The target was a DUF503 domain-containing protein from Chloroflexota.

Target sequence: MQVLVFKIKIRLHDSRSLKNKRQFVKSTSTVIQKKFNVSIAEVEDQDLWQLATFGISISGNSSYHLRSQIFNIVKLIEESKENISIIDSYEEILTGF

Starting antibody Fv, numbered sequentially along each chain: VH: EVQLVQSGAEVKKPGESLNISCKASGYTFTNRYIAWVRQLPGKGLEWMGIINPRNSDTRYSPSFQGQVTISADKSISTAYLQWRSLKASDSAVYYCARKGIPRGSYDLWGRGTLVTVSS VL: QSVLTQPPSVSGAPGQRVTISCAGSSSNIGDEIFVYWYQQLPGTAPKLLIYGNDNRPSGVPDRFSGSKSGTSASLAITGLQAEDEADYYCQSEDSSDDYISVFGTGTKVTVL

The predicted pose of the binder on its target:
Amino acid sequence: MQVLVFKIKIRLHDSRSLKNKRQFVKSTSTVIQKKFNVSIAEVEDQDLWQLATFGISISGNSSYHLRSQIFNIVKLIEESKENISIIDSYEEILTGF
Amino acid sequence: EVQLVQSGAEVKKPGESLNISCKASGYTFTNRYIAWVRQLPGKGLEWMGIINPRNSDTRYSPSFQGQVTISADKSISTAYLQWRSLKASDSAVYYCARKGIPRGSYDLWGRGTLVTVSS
Amino acid sequence: QSVLTQPPSVSGAPGQRVTISCAGSSSNIGDEIFVYWYQQLPGTAPKLLIYGNDNRPSGVPDRFSGSKSGTSASLAITGLQAEDEADYYCQSEDSSDDYISVFGTGTKVTVL
């Protein structure tokens, strides 16, 4: 069994309130959960208006399949019409389970 | 500015030791793997090995296992390629390259370090 | 040891189309293993040209396109220009250890 853990930090250039940021987080999480069989949550920067940091985890038996799903999630985020930037990310695949 | 800055050209003799460096800036060094790639004069790219700077986990191509050491110092955001004893056949350009996200591509390259080993 | 085989050279006149093959096996170009392409201009470091089989990074002209079928991949250059004269490398990863990369043998593109 393999588990991919992925963290992605997003700057929201047009966010002017914590409410704006939370609406983005909820909408983005919902779209990703509907399209992908993953666990997703906001894991850092909860009190910041212009930063949203998602943690994502996926279990499977193929590291290439897991990375393909992250590739498609990142593409979905990058193709958003929102004025956002991905400013940092981290990926790890845990094995030996 | 996101970049990998490699140490300068080296002129060495057979049997000498060498440590060349690759300093990362503009991103979180421990978030991305760093590989080393050799290019012999007039030849193609040869993957030598890779390091995870977070935990120093390494992989080597069989052709380079035991021939070089790949290491990292995360306190100064720097990866290293080291020889204990150089051979004339080690004369080449050496590139460091950063793995993309997700891991697969090499999305950032150093300018290369020319190593010349001659008697 | 796993290798990706490319033709040593291809050539074309300005404005023409050239293609570069990258032949592998199931151990390095399998169903879910992505292929990447690099351009190396003379005297410079390689530059990522195509990622994830067929995607272009920002700043790469749309006359460059990639494809993958079975255990082979292909890079196409349309509207060939003098500045496209370079060495081109495909790259994939080992099917059993995704930390291990495999580069192609390289192809010199000559513009006539």

All structures and binding effects described here were predicted by computation, and none was measured in a laboratory.

The first variant combined heavy-chain R54G+P102L with light-chain E93G, and predicted binding was far weaker. Heavy-chain Arg54 had hydrogen-bonded to target Tyr90, heavy-chain Pro102 had rested against target Arg67, Ile70 and Phe71, and light-chain Glu93 had formed a salt bridge with that arginine. No reliable bound structure emerged, and no single swap could be blamed.

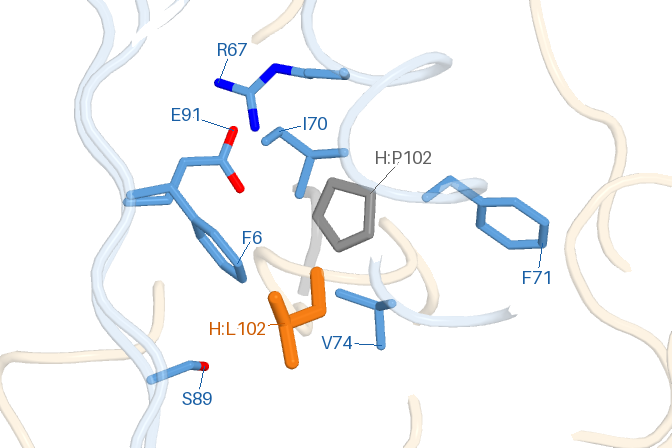
Heavy-chain P102L near target Arg67, Ile70 and Phe71, with the old side chain gray, the new one orange and target residues blue. The close-ups each come from a single predicted structure, whose polar contacts are dashed; the description keeps to bonds found in a majority of the models.

Light-chain I33L+F34Q scored far below the starting design. Light-chain Ile33 had touched target Tyr64, and light-chain Phe34 had covered target Ser68 and Phe71. Polar glutamine may have been a poor substitute for an aromatic ring there, but the new complex was too uncertain to show this.

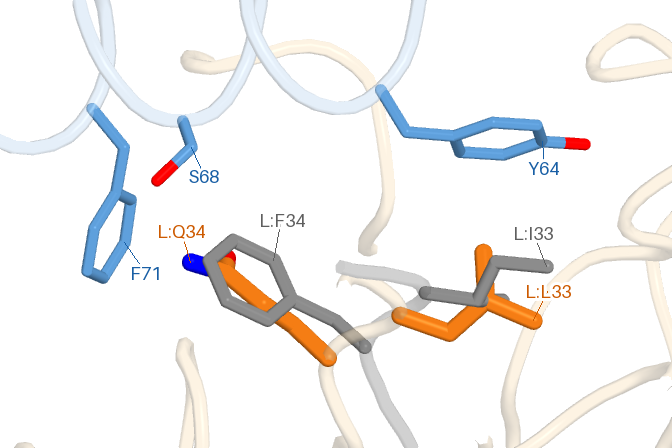
Light-chain I33L+F34Q beside target Tyr64, Ser68 and Phe71.

With heavy-chain Y33R+N52L, computed binding went down. Both original residues had only grazed target Glu92. The new arginine brushed target Glu91, and the leucine found no lasting partner. Heavy-chain Pro102 lost contact with target Arg67, but the swapped residues' own contacts explained little.

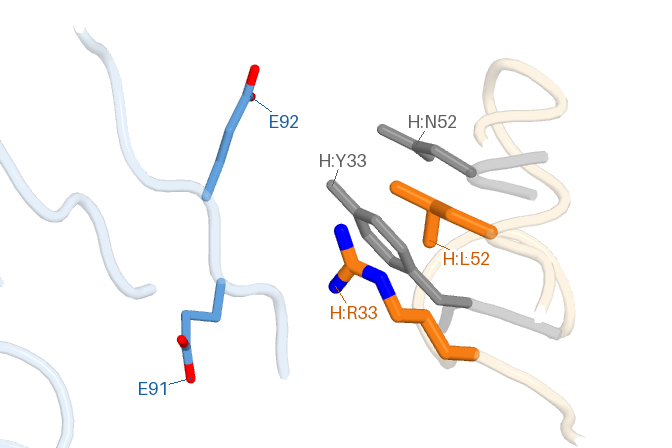
Heavy-chain Y33R+N52L near target Glu91 and Glu92.

Heavy-chain I101A with light-chain E32L+Y99K left predicted binding about the same, and the swaps were not kept. The alanine traded isoleucine's packing against target Phe6 and Ser89 for a backbone hydrogen bond to Ser89 and contact with target Glu91. Light-chain residue 32 released target Tyr64, while residue 99 had no stable contact in either form. Gains and losses may have balanced.

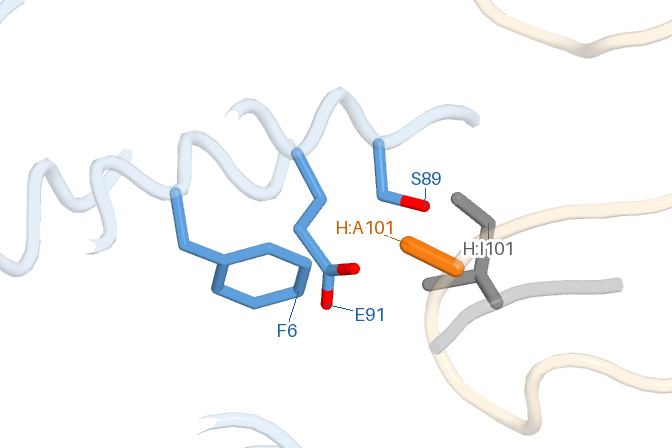
Heavy-chain I101A with target Phe6, Ser89 and Glu91.

Pairing heavy-chain R54T with light-chain N55Q was computed to be unfavorable. The short threonine lost arginine's hydrogen bond and packing with target Tyr90, and the glutamine failed to retain asparagine's hydrogen bond to target Lys75. New polar contacts with target Glu92 elsewhere apparently did not compensate.

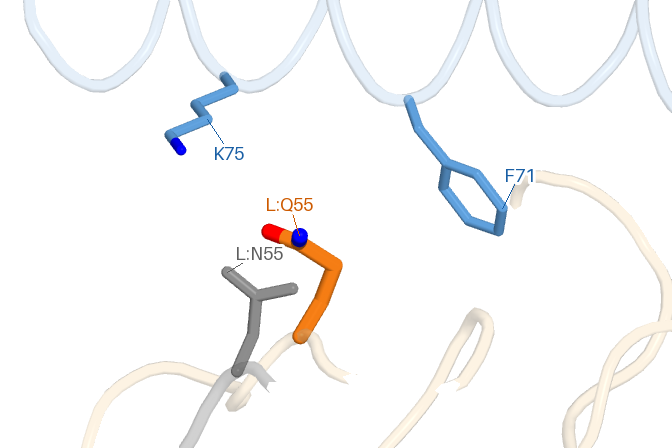
Light-chain N55Q beside target Phe71 and Lys75.

Heavy-chain I101L+R103L with light-chain D98L was predicted to boost binding, and this variant became the working design. Light-chain Leu98 gave up a salt bridge to target Arg67 but lay against target Ser63, Tyr64 and Arg67. It also made a backbone hydrogen bond to that tyrosine, as did light-chain Ser95 and Ser96. Heavy-chain Leu101 shifted to target Glu91, and heavy-chain Leu103 held no stable contact. A better-seated light-chain loop may have outweighed the lost charge pairs.

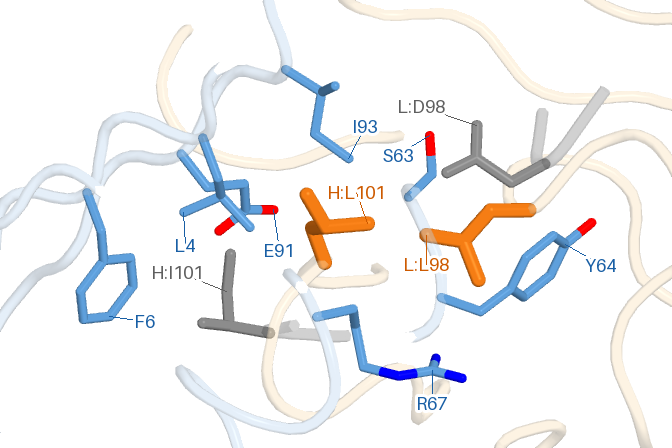
Light-chain D98L and heavy-chain I101L among target Phe6, Ser63, Tyr64, Arg67 and Glu91.

Adding heavy-chain N31T and light-chain L98F made predicted binding much weaker. The threonine kept a hydrogen bond to target Asp88 but lost the one to the backbone of target Ser89. The phenylalanine touched target Ile93 in place of Arg67, and neighboring light-chain residues lost backbone bonds to target Tyr64, suggesting that the ring disturbed the loop.

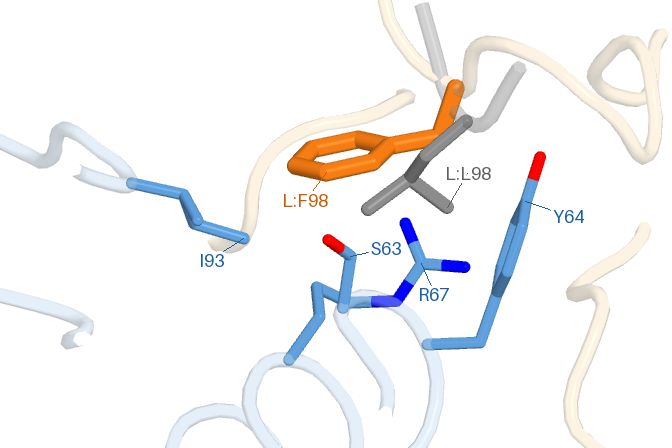
Light-chain L98F with target Ser63, Tyr64, Arg67 and Ile93.

The variant carrying heavy-chain N31D+L103W and light-chain L98D scored far below the working design. It gave no dependable bound structure. Heavy-chain Asn31 had hydrogen-bonded to target Asp88 and Ser89, so aspartate plausibly removed a donor and added repulsion, although the other swaps may have contributed.

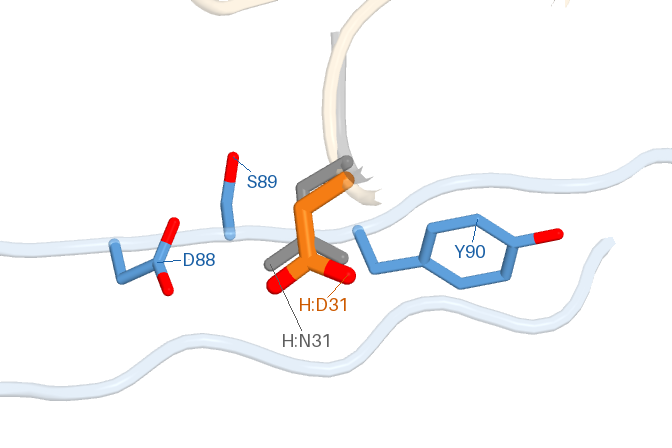
Heavy-chain N31D near target Asp88, Ser89 and Tyr90.

Heavy-chain L101P with light-chain E32K+G52L was predicted to diminish binding sharply. The proline only skimmed target Ser89 and Glu91, while the lysine lost glutamate's hydrogen bonds to target His65 and Arg67 and scarcely reached Tyr64. Light-chain Leu52 gained packing against target Phe71, apparently too little to offset these losses.

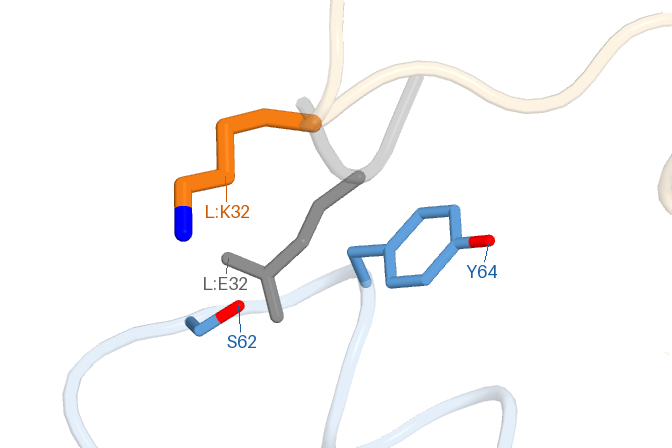
Light-chain E32K near target Ser62 and Tyr64, with the old binder laid onto the new pose.

With heavy-chain T28N and light-chain N55E+L98Q, computed binding went down steeply. Heavy-chain residue 28 lost its hydrogen bond to target Asp88, whereas light-chain Glu55 turned a hydrogen bond with target Lys75 into a salt bridge. Light-chain Gln98 stayed against target Tyr64 and Arg67, but other light-chain contacts with both were lost. Heavy-chain Lys99 also approached that arginine, a potentially repulsive pairing.

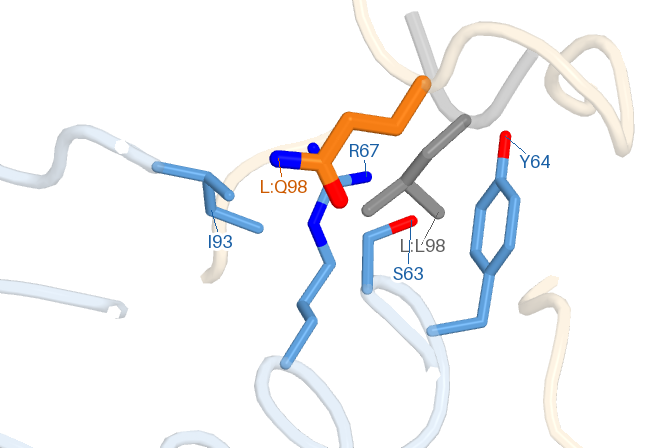
Light-chain L98Q beside target Ser63, Tyr64, Arg67 and Ile93.

Heavy-chain T28Q+P102L with light-chain F34Y scored below the working design. The glutamine lost threonine's hydrogen bond to target Asp88, and the leucine touched target Phe71 where proline had touched Ile70. The tyrosine preserved the ring's packing and added a hydrogen bond to target Ser68, so the cost may have lain in the heavy chain.

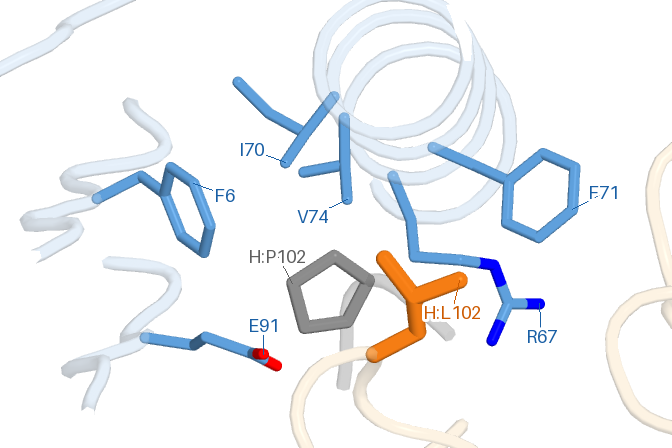
Heavy-chain P102L among target Ile70, Phe71, Val74 and Glu91.

The combination of heavy-chain P102S and light-chain E93Y was computed to be unfavorable. The serine left target Ile70 for Phe71. The tyrosine lay against target Tyr64 and Arg67 but could not reproduce glutamate's salt bridge, and heavy-chain Lys99 came near the same arginine. Poorer charge balance was one possible cause.

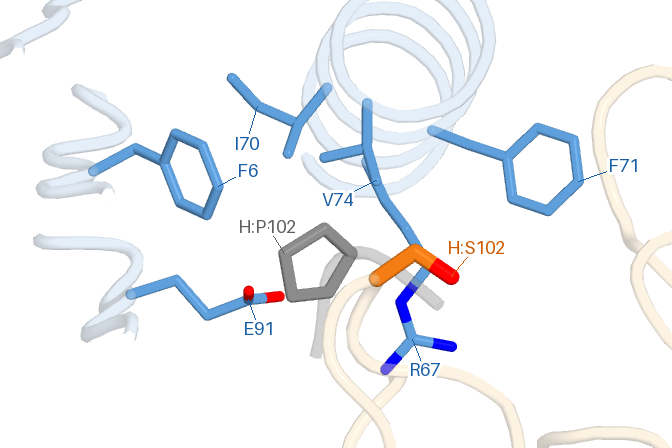
Heavy-chain P102S near target Arg67, Ile70, Phe71 and Val74.

For heavy-chain L101I with light-chain L98E, predicted binding was stronger, and both swaps entered the working design. The restored isoleucine moved from target Glu91 to Ile86, Asp88 and Ser89. Light-chain Glu98 hydrogen-bonded to target Ser63 while contacting Tyr64, Arg67 and Ile93, perhaps combining leucine's reach with a useful polar tip. The gain came even though heavy-chain Lys99 now sat near target Arg67.

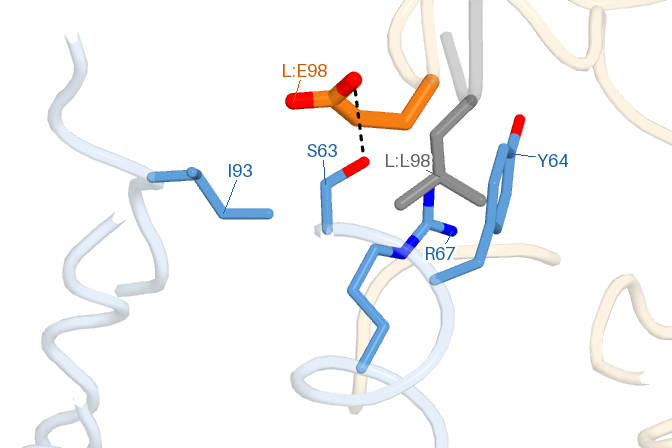
Light-chain L98E with target Ser63, Tyr64, Arg67 and Ile93.

Heavy-chain I101F with light-chain N55D scored far below this working design. The phenylalanine abandoned target Ile86, Asp88 and Ser89 for Glu91, possibly because its ring did not fit where isoleucine had. The aspartate formed a salt bridge with target Lys75 in place of a hydrogen bond, without rescuing the variant.

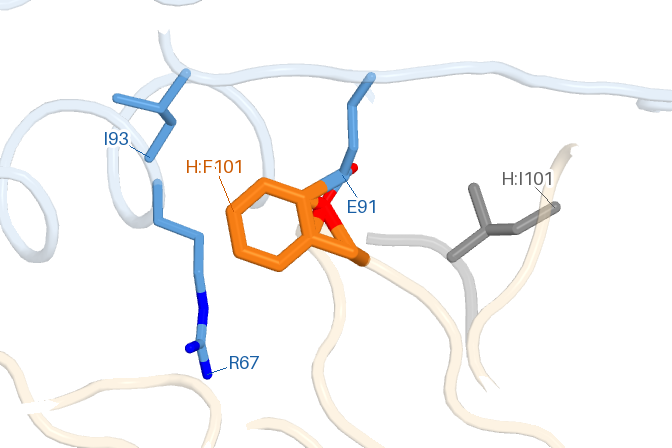
Heavy-chain I101F near target Arg67, Glu91 and Ile93, with the old binder laid onto the new pose.

With heavy-chain K99G+L103R and light-chain I33S, computed binding went up, and all three swaps were carried forward. Glycine removed a positive charge beside target Arg67. Heavy-chain Arg103 brought another close, but it added packing against that arginine while keeping backbone bonds to it and to target Glu91. Light-chain Ser33 largely withdrew from target Tyr64, which light-chain Phe34 now touched, and heavy-chain Arg32 gained a salt bridge to target Asp88. Repacking may therefore have mattered as much as charge.

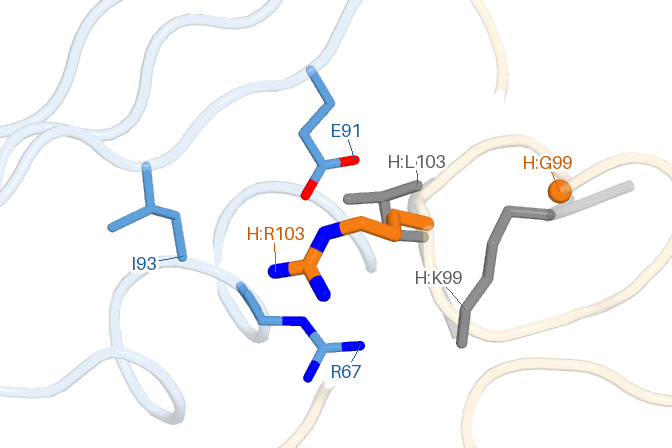
Heavy-chain K99G+L103R beside target Arg67, Glu91 and Ile93.

Heavy-chain R54H+P102F with light-chain E98W was computed to be strongly unfavorable. The histidine still touched target Tyr90, but the phenylalanine kept only Phe71 from proline's contacts with target Ile70, Phe71 and Val74. The tryptophan exchanged glutamate's bonds to target Ser63 and Arg67 for contact with Ile93. Both large rings seemed poorly accommodated.

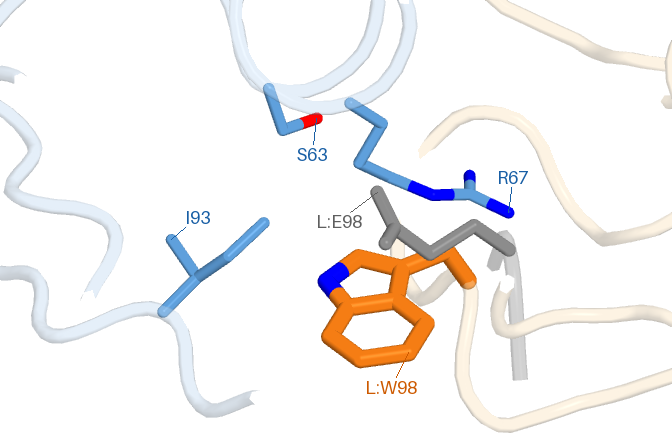
Light-chain E98W near target Ser63, Arg67 and Ile93.

Heavy-chain R103F with light-chain E32M was predicted to diminish binding. The phenylalanine kept the backbone bonds to target Arg67 and Glu91 and removed a like-charge pairing. However, the methionine lost glutamate's hydrogen bond to target His65, and light-chain Glu98 lost its bonds to target Ser63 and Arg67. These polar losses probably outweighed any relief of repulsion.

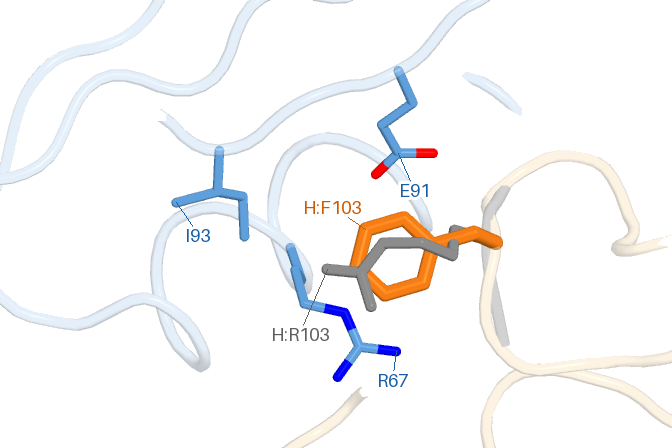
Heavy-chain R103F with target Arg67, Glu91 and Ile93.

The best design overall was the one reached through heavy-chain K99G+L103R and light-chain I33S. It scored far above the start and had a confidently modelled interface. Because two positions had reverted, its net changes were only heavy-chain K99G and light-chain I33S+D98E.

Final sequence: VH: EVQLVQSGAEVKKPGESLNISCKASGYTFTNRYIAWVRQLPGKGLEWMGIINPRNSDTRYSPSFQGQVTISADKSISTAYLQWRSLKASDSAVYYCARGGIPRGSYDLWGRGTLVTVSS VL: QSVLTQPPSVSGAPGQRVTISCAGSSSNIGDESFVYWYQQLPGTAPKLLIYGNDNRPSGVPDRFSGSKSGTSASLAITGLQAEDEADYYCQSEDSSDEYISVFGTGTKVTVL

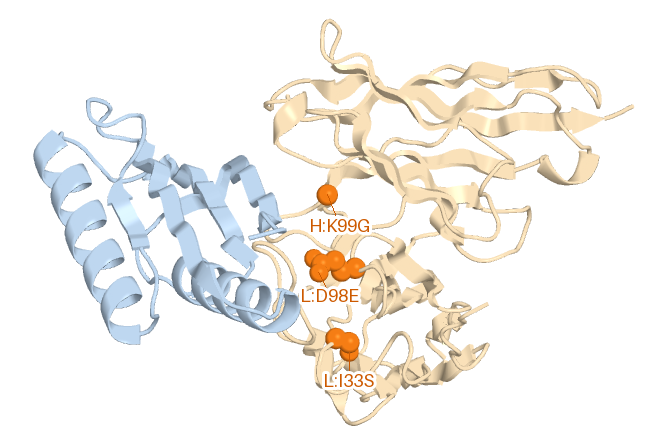
The whole final complex, with the target pale blue, the binder pale orange and side chains that differ from the start as orange spheres.

Since swaps always came in groups, preferences at single positions remained inferences. Along the target helix, the predictions favored acidic light-chain Glu93 and Glu98 at target Arg67, light-chain Glu32 at target Tyr64 and His65, and aromatic light-chain Phe34, Tyr36 and Tyr51 around target Phe71. Compact nonpolar side chains suited the center, with heavy-chain Pro102 against target Ile70, Phe71 and Val74, and heavy-chain Ile101 against target Phe6 and Ile86. Along the target strand, the favored partners were polar or basic: heavy-chain Asn31 and Arg32 at target Asp88, heavy-chain Arg54 at target Tyr90, and heavy-chain Arg103 between target Glu91 and Arg67. Small residues sufficed at heavy-chain 99 and light-chain 33.

The predictions disfavored variants that placed bulky rings at heavy-chain 101 or 102 or light-chain 98, as well as those that replaced heavy-chain Asn31, Arg54 or Pro102 or light-chain Phe34, Asn55 or Glu93. They favored preserving this fit over trading it for an extra hydrogen bond or salt bridge.